The site on this DUF6325 family protein from Gordonia liuliyuniae posed a problem of mixed chemistry. Hydrophobic side chains from its helices and strands lay among several acidic residues and a loop arginine, so an antibody Fv had to cover the nonpolar surface while accommodating charges of both signs.

Target sequence: MGFESLAGAGGLGPVEINVIMLGASRVSTVVFHALAEQLDAGVIRLLDAVVVTKAESGSVLVDEVDRTEFALAGTALAAPGLIGDDDVTDLLEHVPAGQAAAIVAFELVWARNLAAALNEDGSSVVAVERIPAHVVNAVAEMAAAE

Starting Fv: VH: QVQLQESGPGLVKPSETLSLTCTVSGGSISESDVDWGWIRQPPGKGLEWIGSIFDLKYPFYNPSLKSRVTISVDTSKNQFSLKMNSMTAADTAVYYCARIRLYVDPDYPGTNNDYFDYWGQGTLVTVSS VL: QSALTQPPSVSGAPGQRVAISCTGSSALFSPGKKVHWYQQLPRTAPKLLIYGNDKRPSGVPDRFSGSQSGTSASLVITGLQPEDEADYFCQSTVEFFPVSVFGTGTKVTVL

Folding the sequences together gives this model.
């Protein structure tokens, strides 16, 4: 990770990095629309993003989305370069033929005030765990059926 | 043959809301692998994309217009609509609805290459007191 | 300002060849991106002319051709005819959030 891209930033909330396996471009419209809504609401802030594709033939064609392209869509990357070349190389090994994948780094703006309060108090978060939504919902459905 | 037809008022007062409807005939608005969009053209000027709606329910808008624009679909009437708030004289234009197709290059499967294969005839909207 | 720039006008005599360029940032011309072209005859709606850089829809004469190289795309009209007098627009799509961008437009005049 290119953490030097955060140099001089202050008052940041927690940062989350998602690796998203994408299908064909049209299938991913649902995901990107959901992401755009959260950006518009100010709930998250986009720091960096990279998209990688692999041809249906199985040939590896690294087609990174140019980071300046986000400006054309009205979206600014707040920390371009945070996602490094090694991160992209590692992702390519996991991309199936005929599919795309993305690494998306965003700040959890909703948690910014909590992070500031913890810092002011001299408190800290020492552990974080994220349980995927599909796991949580599967467990909830099983509990309701009992 | 799919055909598109815009309808709505030709005159809108400043600060009011424009509402336009596009009626699709000769095919279904719910046809798979197509999407729907709005484009405008001020008199004597170029084309400006307003927005598109994907899978009948996921809109994306031109960043410069985004705060004022809503695109929606009514499948029961085979129609989709444009709503644009806070109209000004700068919004005077011919408004077109269009059908969207995706060009797929198998060497680059993650790439958006949308194009507008059928257009309505256009409707002039004038913003004036 | 549009991110895709075209010359404001080009002209040619009947039978001649004219070319219309469409240029922009490298972000709009990466290897997977395609350029589409539209013809707008006077006082009519635009009509799809070329899609996917070089594909012609049914009914478009083969004297219209398109290509892409580097940070530039080109529409070529050979055997220029009086009915080709129109405005021509290129178009591309931004990938991550599917935002469409039209070129500035070119008026073709037949002398």
């Amino acid at each position: 990770m290119g953490f030097e891209s955060l140099a001089g930033a202050g008052g940041l909330g927690p940062v989350e990095i998602n690796v998203i396996m994408l299908g064909a471009s049209r299938v991913s419209t649902v995901v990107f629309h959901a992401l755009a809504e959260q950006l518009d609401a100010g709930v998250i802030r986009l720091l960096d993003a990279v998209v990688v594709t692999k041809a249906e033939s199985g040939s590896v064609l690294v087609d990174e989305v140019d980071r300046t392209e986000f400006a054309l869509a009205g979206t600014a990357l707040a920390a371009p370069g945070l996602i490094g070349d090694d991160d992209v190389t590692d992702l390519l090994e996991h991309v199936p033929a005929g599919q795309a994948a993305a690494i998306v780094a965003f700040e959890l703006v909703w948690a910014r005030n909590l992070a500031a309060a913890l810092n002011e108090d001299g408190s800290s978060v020492v552990a974080v765990e994220r349980i995927p939504a599909h796991v949580v919902n599967a467990v909830a459905e099983m509990a309701a059926a009992e | 043959q799919v055909q598109l037809q815009e309808s709505g008022p030709g005159l809108v007062k400043p600060s009011e809301t424009l509402s336009l409807t596009c009626t699709v005939s000769g095919g279904s608005i719910s046809e798979s692998d197509v999407d729907w969009g709005w484009i405008r053209q001020p008199p004597g000027k170029g084309l400006e994309w307003i927005g598109s709606i994907f899978d009948l329910k996921y809109p994306f808008y031109n960043p410069s217009l985004k705060s004022r624009v809503t695109i929606s679909v009514d499948t029961s009437k085979n129609q989709f609509s444009l709503k644009m708030n806070s109209m000004t004289a700068a919004d005077t234009a011919v408004y077109y609805c269009a059908r969207i197709r995706l060009y797929v290059d198998p060497d680059y499967p993650g790439t958006n290459n949308d194009y507008f294969d059928y257009w309505g005839q256009g409707t002039l909207v004038t913003v004036s007191s | 300002q549009s991110a895709l720039t075209q010359p404001p006008s080009v002209s040619g005599a009947p039978g001649q060849r004219v070319a219309i360029s469409c240029t922009g940032s490298s972000a709009l011309f990466s290897p997977g991106k395609k350029v589409h072209w539209y013809q707008q005859l006077p006082r009519t709606a635009p009509k799809l002319l070329i899609y996917g850089n070089d594909k012609r829809p049914s009914g478009v004469p083969d004297r219209f051709s398109g290509s892409q190289s580097g940070t530039s795309a080109s529409l070529v009209i050979t055997g220029l005819q009086p009915e080709d007098e129109a405005d021509y627009f290129c178009q591309s799509t931004v990938e991550f959030f599917p935002v469409s961008v039209f070129g500035t437009g070119t008026k073709v005049t037949v002398l």

All structures and binding outcomes here were computed, and none rests on a measured affinity. Binder residues are labelled HC (heavy chain) or LC (light chain) and numbered sequentially along each chain; unlabelled residues belong to the target.

In the starting model, LC Phe96 and LC Phe97 lay against a hydrophobic patch around Phe32, while HC Tyr58 and HC Phe60 covered the helix bearing Thr29 and His33. HC Asp35 paired with Arg26, and HC Lys66 with Asp40. Each candidate was built on, and compared with, the best design so far.

The first candidate, with glycine in place of HC Asp35 and valine in place of LC Phe97, was predicted to diminish binding. Glycine gave up the salt bridge to Arg26. Valine still reached Phe32 and Ala73, but not Ala36, Leu39 or Thr75, which the phenyl ring had also covered. Either loss could have been responsible.

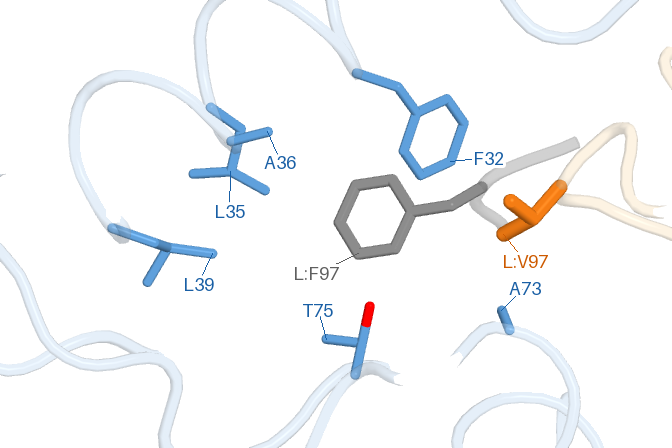
Valine in place of LC Phe97 near Phe32, Leu39 and Ala73, with the old side chain gray, the new one orange and target residues blue. The close-ups each come from a single predicted structure, whose polar contacts are dashed; the text follows the consensus of the predictions, so the two can differ.

Tryptophan in place of HC Leu102, together with tyrosine in place of LC Phe96, left computed binding essentially unchanged. Tryptophan rested on Arg26 as leucine had. Tyrosine kept Val51 but exchanged hydrophobic partners such as Phe32 and Phe70 for Val65 and hydrogen bonds to Asp63 and Glu69. The polar gains may have offset the lost packing, and neither mutation was retained.

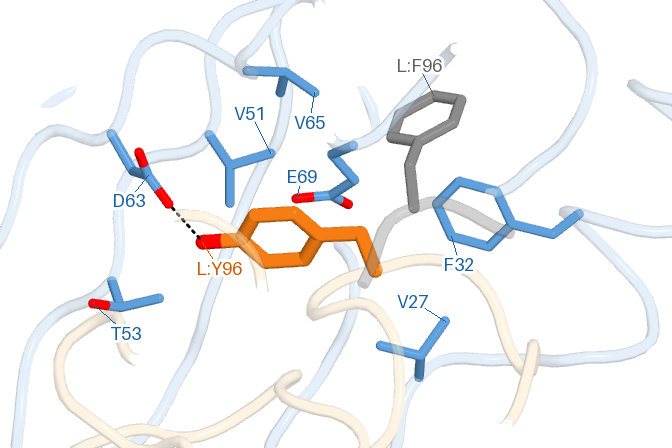
Tyrosine in place of LC Phe96, shown with Phe32, Val51, Asp63 and Glu69.

With lysine in place of HC Asp55 and glutamine in place of HC Pro109, the modelled interface deteriorated. The lysine only grazed Val30, where the aspartate had held no lasting contact. Glutamine lost proline's packing against Lys54, Ala55 and Gly98, and neighboring HC Tyr108 left Leu61. This suggested a loosened HC CDR3 loop, although the mutations were not separated.

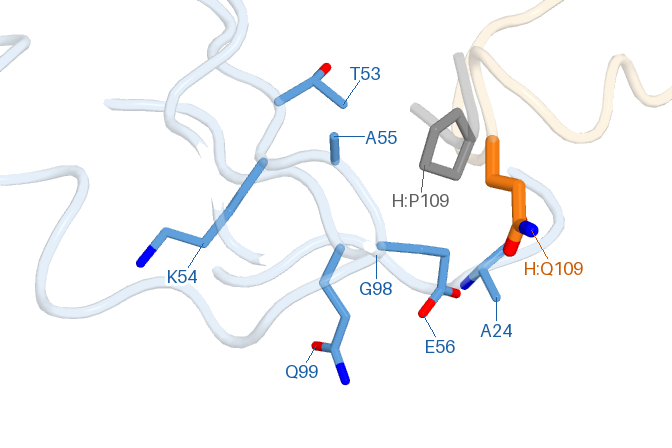
Glutamine in place of HC Pro109, shown with Ala24, Lys54, Ala55 and Gly98.

Tyrosine in place of HC Phe60 and glycine in place of LC Ser30 were computed to be unfavorable. The phenylalanine had lain against Thr29, Phe32 and His33, whereas the serine had merely brushed Asp63. A hydroxyl can be costly in a packed site and glycine adds flexibility, but the candidate could not be placed reliably enough to judge either explanation.

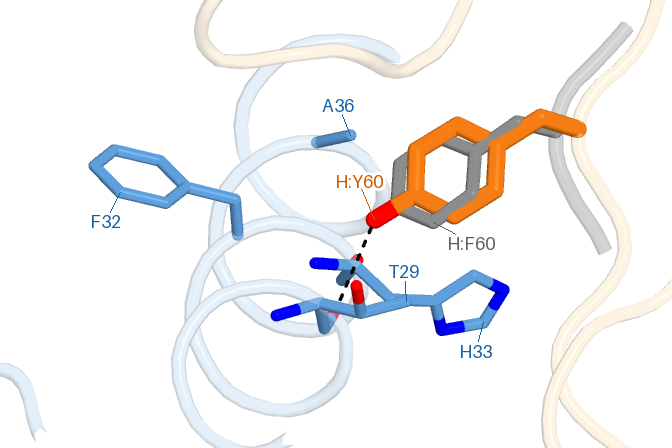
Tyrosine in place of HC Phe60, shown with Thr29, Phe32 and His33.

Leucine in place of HC Tyr58, combined with serine in place of LC Phe97, was predicted to destabilize the complex severely. No dependable binding orientation emerged. The mutations removed one ring from Thr29, Val30 and His33 and another from the hydrophobic patch, which a small, polar serine would be poorly suited to cover.

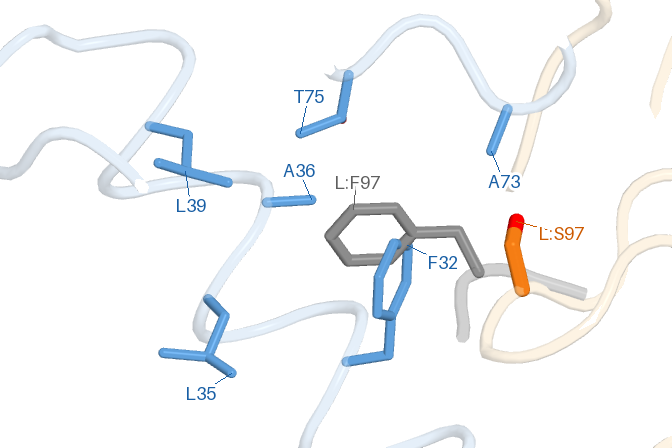
Serine in place of LC Phe97, shown with Phe32, Ala36, Leu39 and Ala73.

The next candidate carried arginine in place of HC Pro106, leucine in place of HC Pro109 and leucine in place of LC Phe97, and computed binding went down sharply. Its position on the target was uncertain. The prolines had met Glu56 and Lys54, respectively, and replacing both may have relaxed their loop just as the hydrophobic patch lost an aromatic partner.

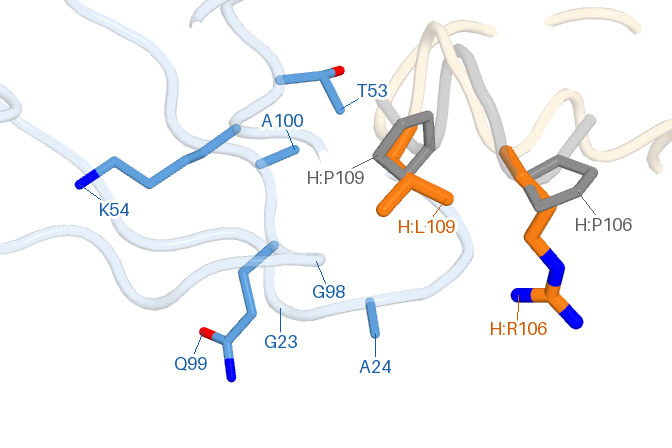
Leucine in place of HC Pro109 and arginine in place of HC Pro106, shown with Ala24, Lys54 and Gly98.

Glutamate in place of HC Asp55, glutamine in place of LC Glu95 and phenylalanine in place of LC Pro98 were together predicted to boost binding. The longer HC side chain reached Thr29 with a hydrogen bond. LC Glu95 had sat close to the like charges of Asp63 and Glu69; neutral glutamine kept the backbone hydrogen bond to Glu69 and packed against Val65. The new phenyl ring lay on Thr29 and Phe32, where proline had made no consistent contact. Reduced repulsion and added packing were both plausible causes, and all three mutations were carried forward.

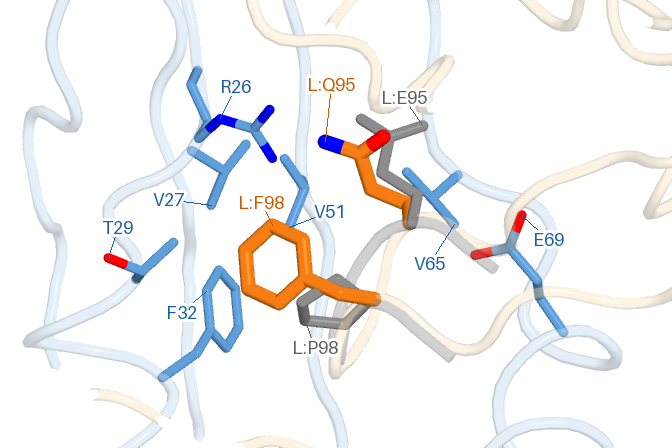
Glutamine in place of LC Glu95 and phenylalanine in place of LC Pro98, shown with Thr29, Phe32, Val65 and Glu69.

The modelled interface improved with glutamine in place of HC Leu102 and isoleucine in place of LC Phe29. Glutamine preserved the packing on Arg26 and added a hydrogen bond, as its amide oxygen suits a guanidinium group. The backbones of HC Gly110 and Ser25 also became hydrogen bonded. Neither residue at LC position 29 steadily touched the target, but an indirect contribution could not be excluded. This became the best design so far.

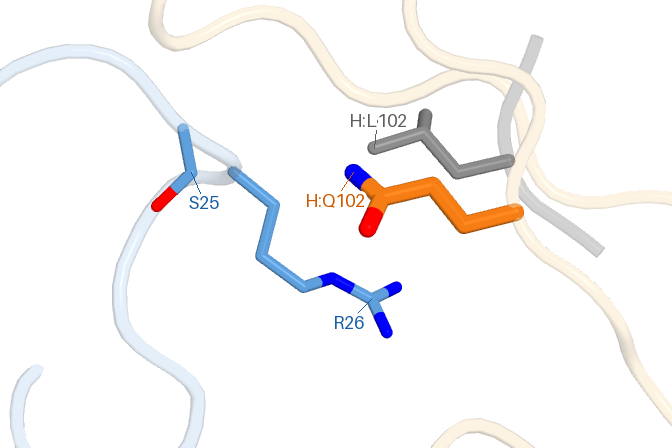
Glutamine in place of HC Leu102, shown with Ser25 and Arg26.

Glutamate in place of HC Asp35, tyrosine in place of HC Asp107 and lysine in place of HC Asn112 were computed to be strongly unfavorable. Despite keeping the charge, glutamate failed to bridge to Arg26, and HC Gln102 lost its packing there too. Tyrosine found no stable partner, and lysine only skimmed Val27. Arg26 appeared to require a precisely placed acid, and an added positive charge nearby may have compounded the loss.

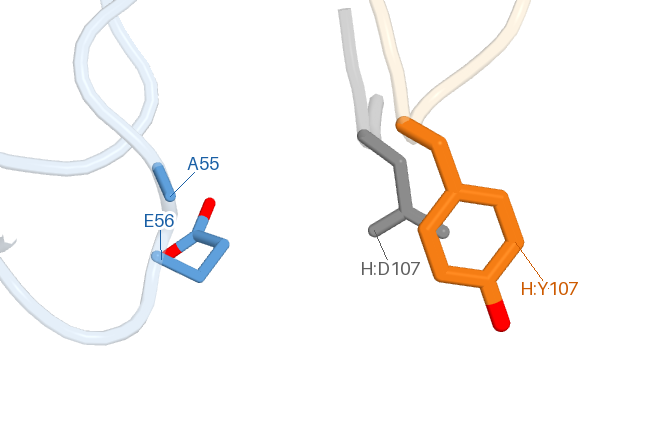
Tyrosine in place of HC Asp107, shown with Ala55 and Glu56.

Computed binding went down with methionine in place of HC Tyr58, proline in place of HC Asp114 and isoleucine in place of LC Val94. Methionine still covered Val30 and His33 and added Thr29. However, proline removed a salt bridge that HC Asp114 had by then formed with Arg26, and isoleucine lost valine's contacts with Glu69 and Leu72. The binder also shifted on the target, complicating any attribution.

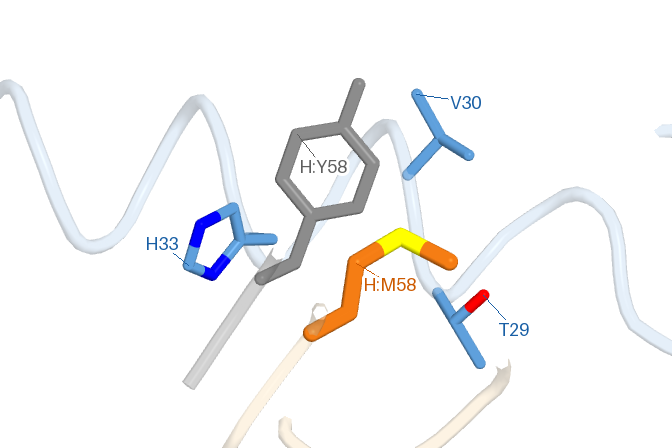
Methionine in place of HC Tyr58, shown with Thr29, Val30 and His33.

A candidate with phenylalanine in place of HC Asp107, tyrosine in place of LC Phe97 and serine in place of LC Phe98 was predicted to diminish binding greatly. The HC residue remained peripheral. Tyrosine kept Ala36 and Ala73 but lost Phe32, Leu35 and Phe70, perhaps because its hydroxyl resisted burial. Serine retained only a glancing contact with Thr29, where the ring had spanned Arg26 through Thr29.

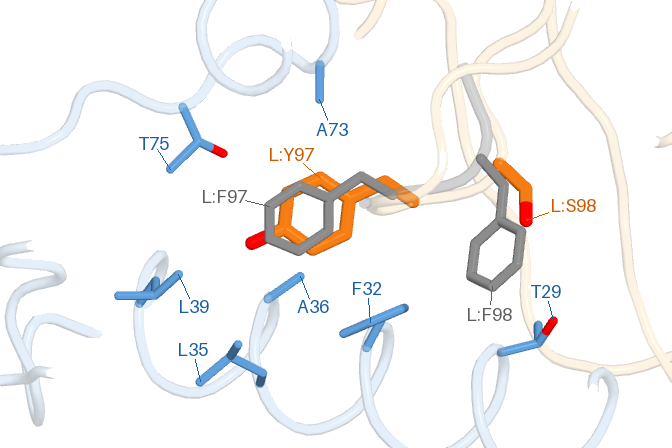
Tyrosine in place of LC Phe97 and serine in place of LC Phe98, shown with Thr29, Phe32, Leu35 and Ala73.

Glutamate in place of both HC Tyr108 and HC Asp114, with isoleucine in place of LC Gln95, was predicted to destabilize the complex. Packing on Leu61 largely disappeared with the tyrosine, and lengthening the acid at HC position 114 broke its salt bridge to Arg26. Isoleucine kept the backbone bond to Glu69 but, although hydrophobic, did not reproduce glutamine's contacts with Val27, Val51 and Val65.

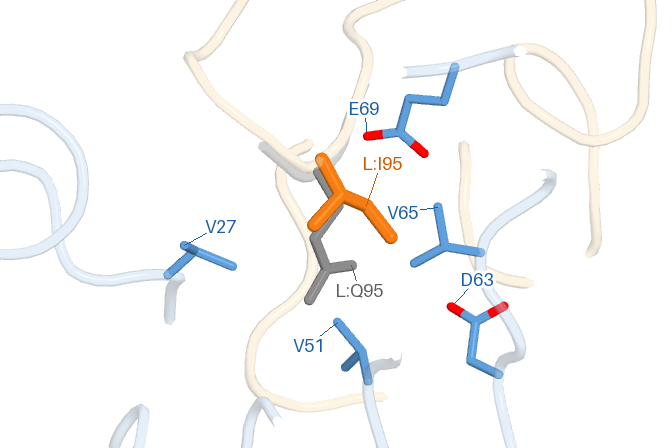
Isoleucine in place of LC Gln95, shown with Val27, Val51, Val65 and Glu69.

When leucine was put in place of HC Asp35 and phenylalanine in place of HC Tyr58, the modelled interface deteriorated markedly. Phenylalanine met Val30 and His33 as tyrosine had, whereas leucine could not pair with Arg26 and scarcely reached it. The missing salt bridge was the likelier cause, though hydrogen bonds to Thr29 and Ser25 also vanished.

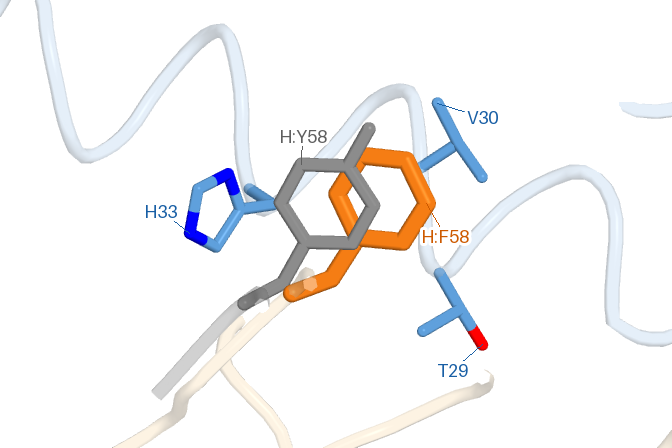
Phenylalanine in place of HC Tyr58, shown with Thr29, Val30 and His33.

Lysine in place of HC Glu55, the sole mutation in its candidate, was computed to be favorable. The hydrogen bond to Thr29 gave way to packing on Val30, presumably through lysine's methylene groups. Elsewhere, HC Gly110 switched its backbone bond from Ser25 to Ala24, LC Phe96 gained Val50 and LC Phe97 gained Leu46. A positive charge may also have suited this acidic target. The lysine was retained, and the result pointed to glutamine in place of HC Pro109 as the probable liability in the earlier pairing, albeit in a different background.

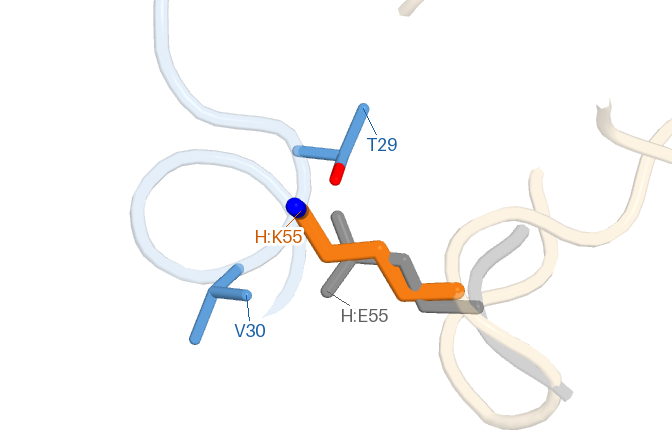
Lysine in place of HC Glu55, shown with Thr29 and Val30.

Asparagine in place of HC Tyr58, arginine in place of LC Ser26 and leucine in place of LC Val99 were predicted to diminish binding. Asparagine stayed against Val30 and His33, and leucine traded Ala73 for Leu72. Arginine touched Asp66 but formed no salt bridge and forfeited serine's hydrogen bonds to it, suggesting that a complementary charge was no substitute for a well-placed small donor.

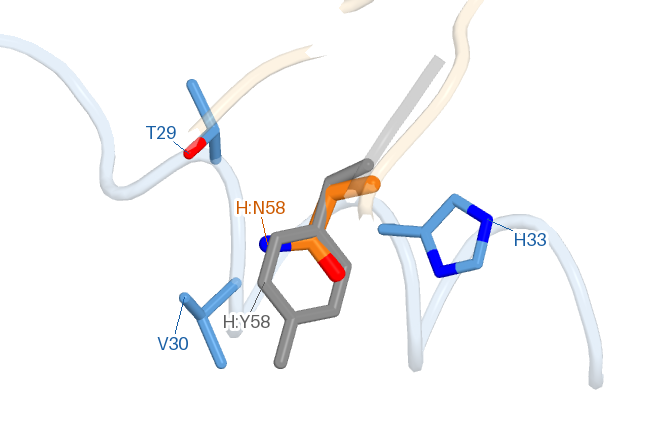
Asparagine in place of HC Tyr58, shown with Thr29, Val30 and His33.

With only tyrosine in place of HC Pro59, computed binding went down. Tyrosine kept the packing on His33 and added a backbone hydrogen bond to it, so local contacts did not explain the result. Farther away, HC Asn112 lost its hydrogen bond and packing with Arg26, and LC Phe96 left Val27. Proline may have helped by constraining the loop's shape.

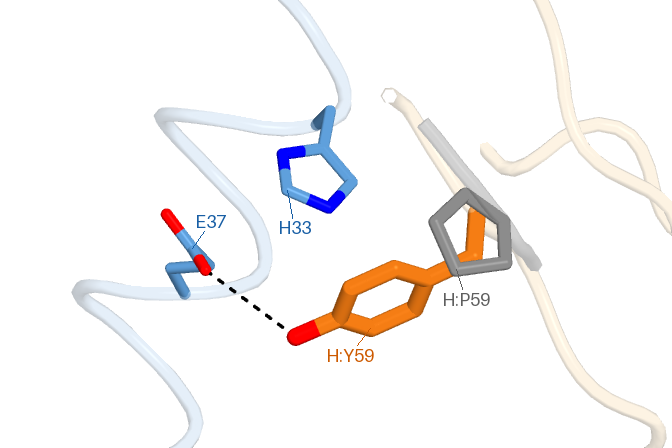
Tyrosine in place of HC Pro59, shown with His33 and Glu37.

Arginine in place of HC Pro59, glutamate in place of HC Phe60 and arginine in place of LC Phe98 were predicted to destabilize the complex profoundly. The model settled on no credible arrangement. Charged groups had replaced nonpolar side chains that covered much of the surface from Arg26 to His33, probably sacrificing packing and adding a desolvation cost.

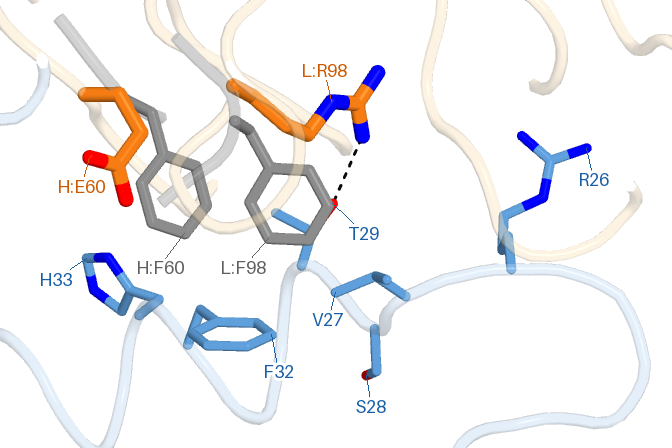
Arginine in place of LC Phe98 and glutamate in place of HC Phe60, shown with Arg26, Thr29, Phe32 and His33.

The best design overall differed from the start by HC Lys55, HC Gln102, LC Ile29, LC Gln95 and LC Phe98. Its interface was modelled with confidence, and it was predicted to bind far better than the starting Fv.

Final Fv: VH: QVQLQESGPGLVKPSETLSLTCTVSGGSISESDVDWGWIRQPPGKGLEWIGSIFKLKYPFYNPSLKSRVTISVDTSKNQFSLKMNSMTAADTAVYYCARIRQYVDPDYPGTNNDYFDYWGQGTLVTVSS VL: QSALTQPPSVSGAPGQRVAISCTGSSALISPGKKVHWYQQLPRTAPKLLIYGNDKRPSGVPDRFSGSQSGTSASLVITGLQPEDEADYFCQSTVQFFFVSVFGTGTKVTVL

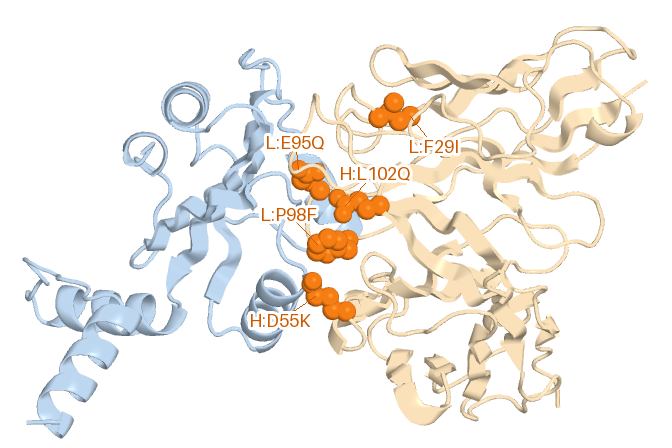
The whole final complex, with the target pale blue, the binder pale orange and side chains that differ from the start as orange spheres.

The predictions favored a hydrophobic core of phenylalanines at LC positions 96 to 98 and HC position 60, covering the region around Val27, Thr29, Phe32 and Phe70. Tyrosine at LC position 96 appeared tolerable, but every candidate that replaced LC Phe97 fared worse. Around Arg26, they favored aspartates at HC positions 35 and 114, supported by the amides of HC Gln102 and HC Asn112. Beside the acidic residues they favored neutral polar groups, namely LC Gln95 near Glu69 and LC Ser26 at Asp66, while HC Lys55 and HC Tyr58 covered Val30.

The changes to avoid were shrinking or charging the core aromatics, lengthening or removing the aspartates facing Arg26, placing an acid beside Asp63 and Glu69, and replacing the prolines at HC positions 59 and 109. Only the preferences for HC Lys55 and HC Pro59 came from single mutations; the rest were inferred from mutations made in combination.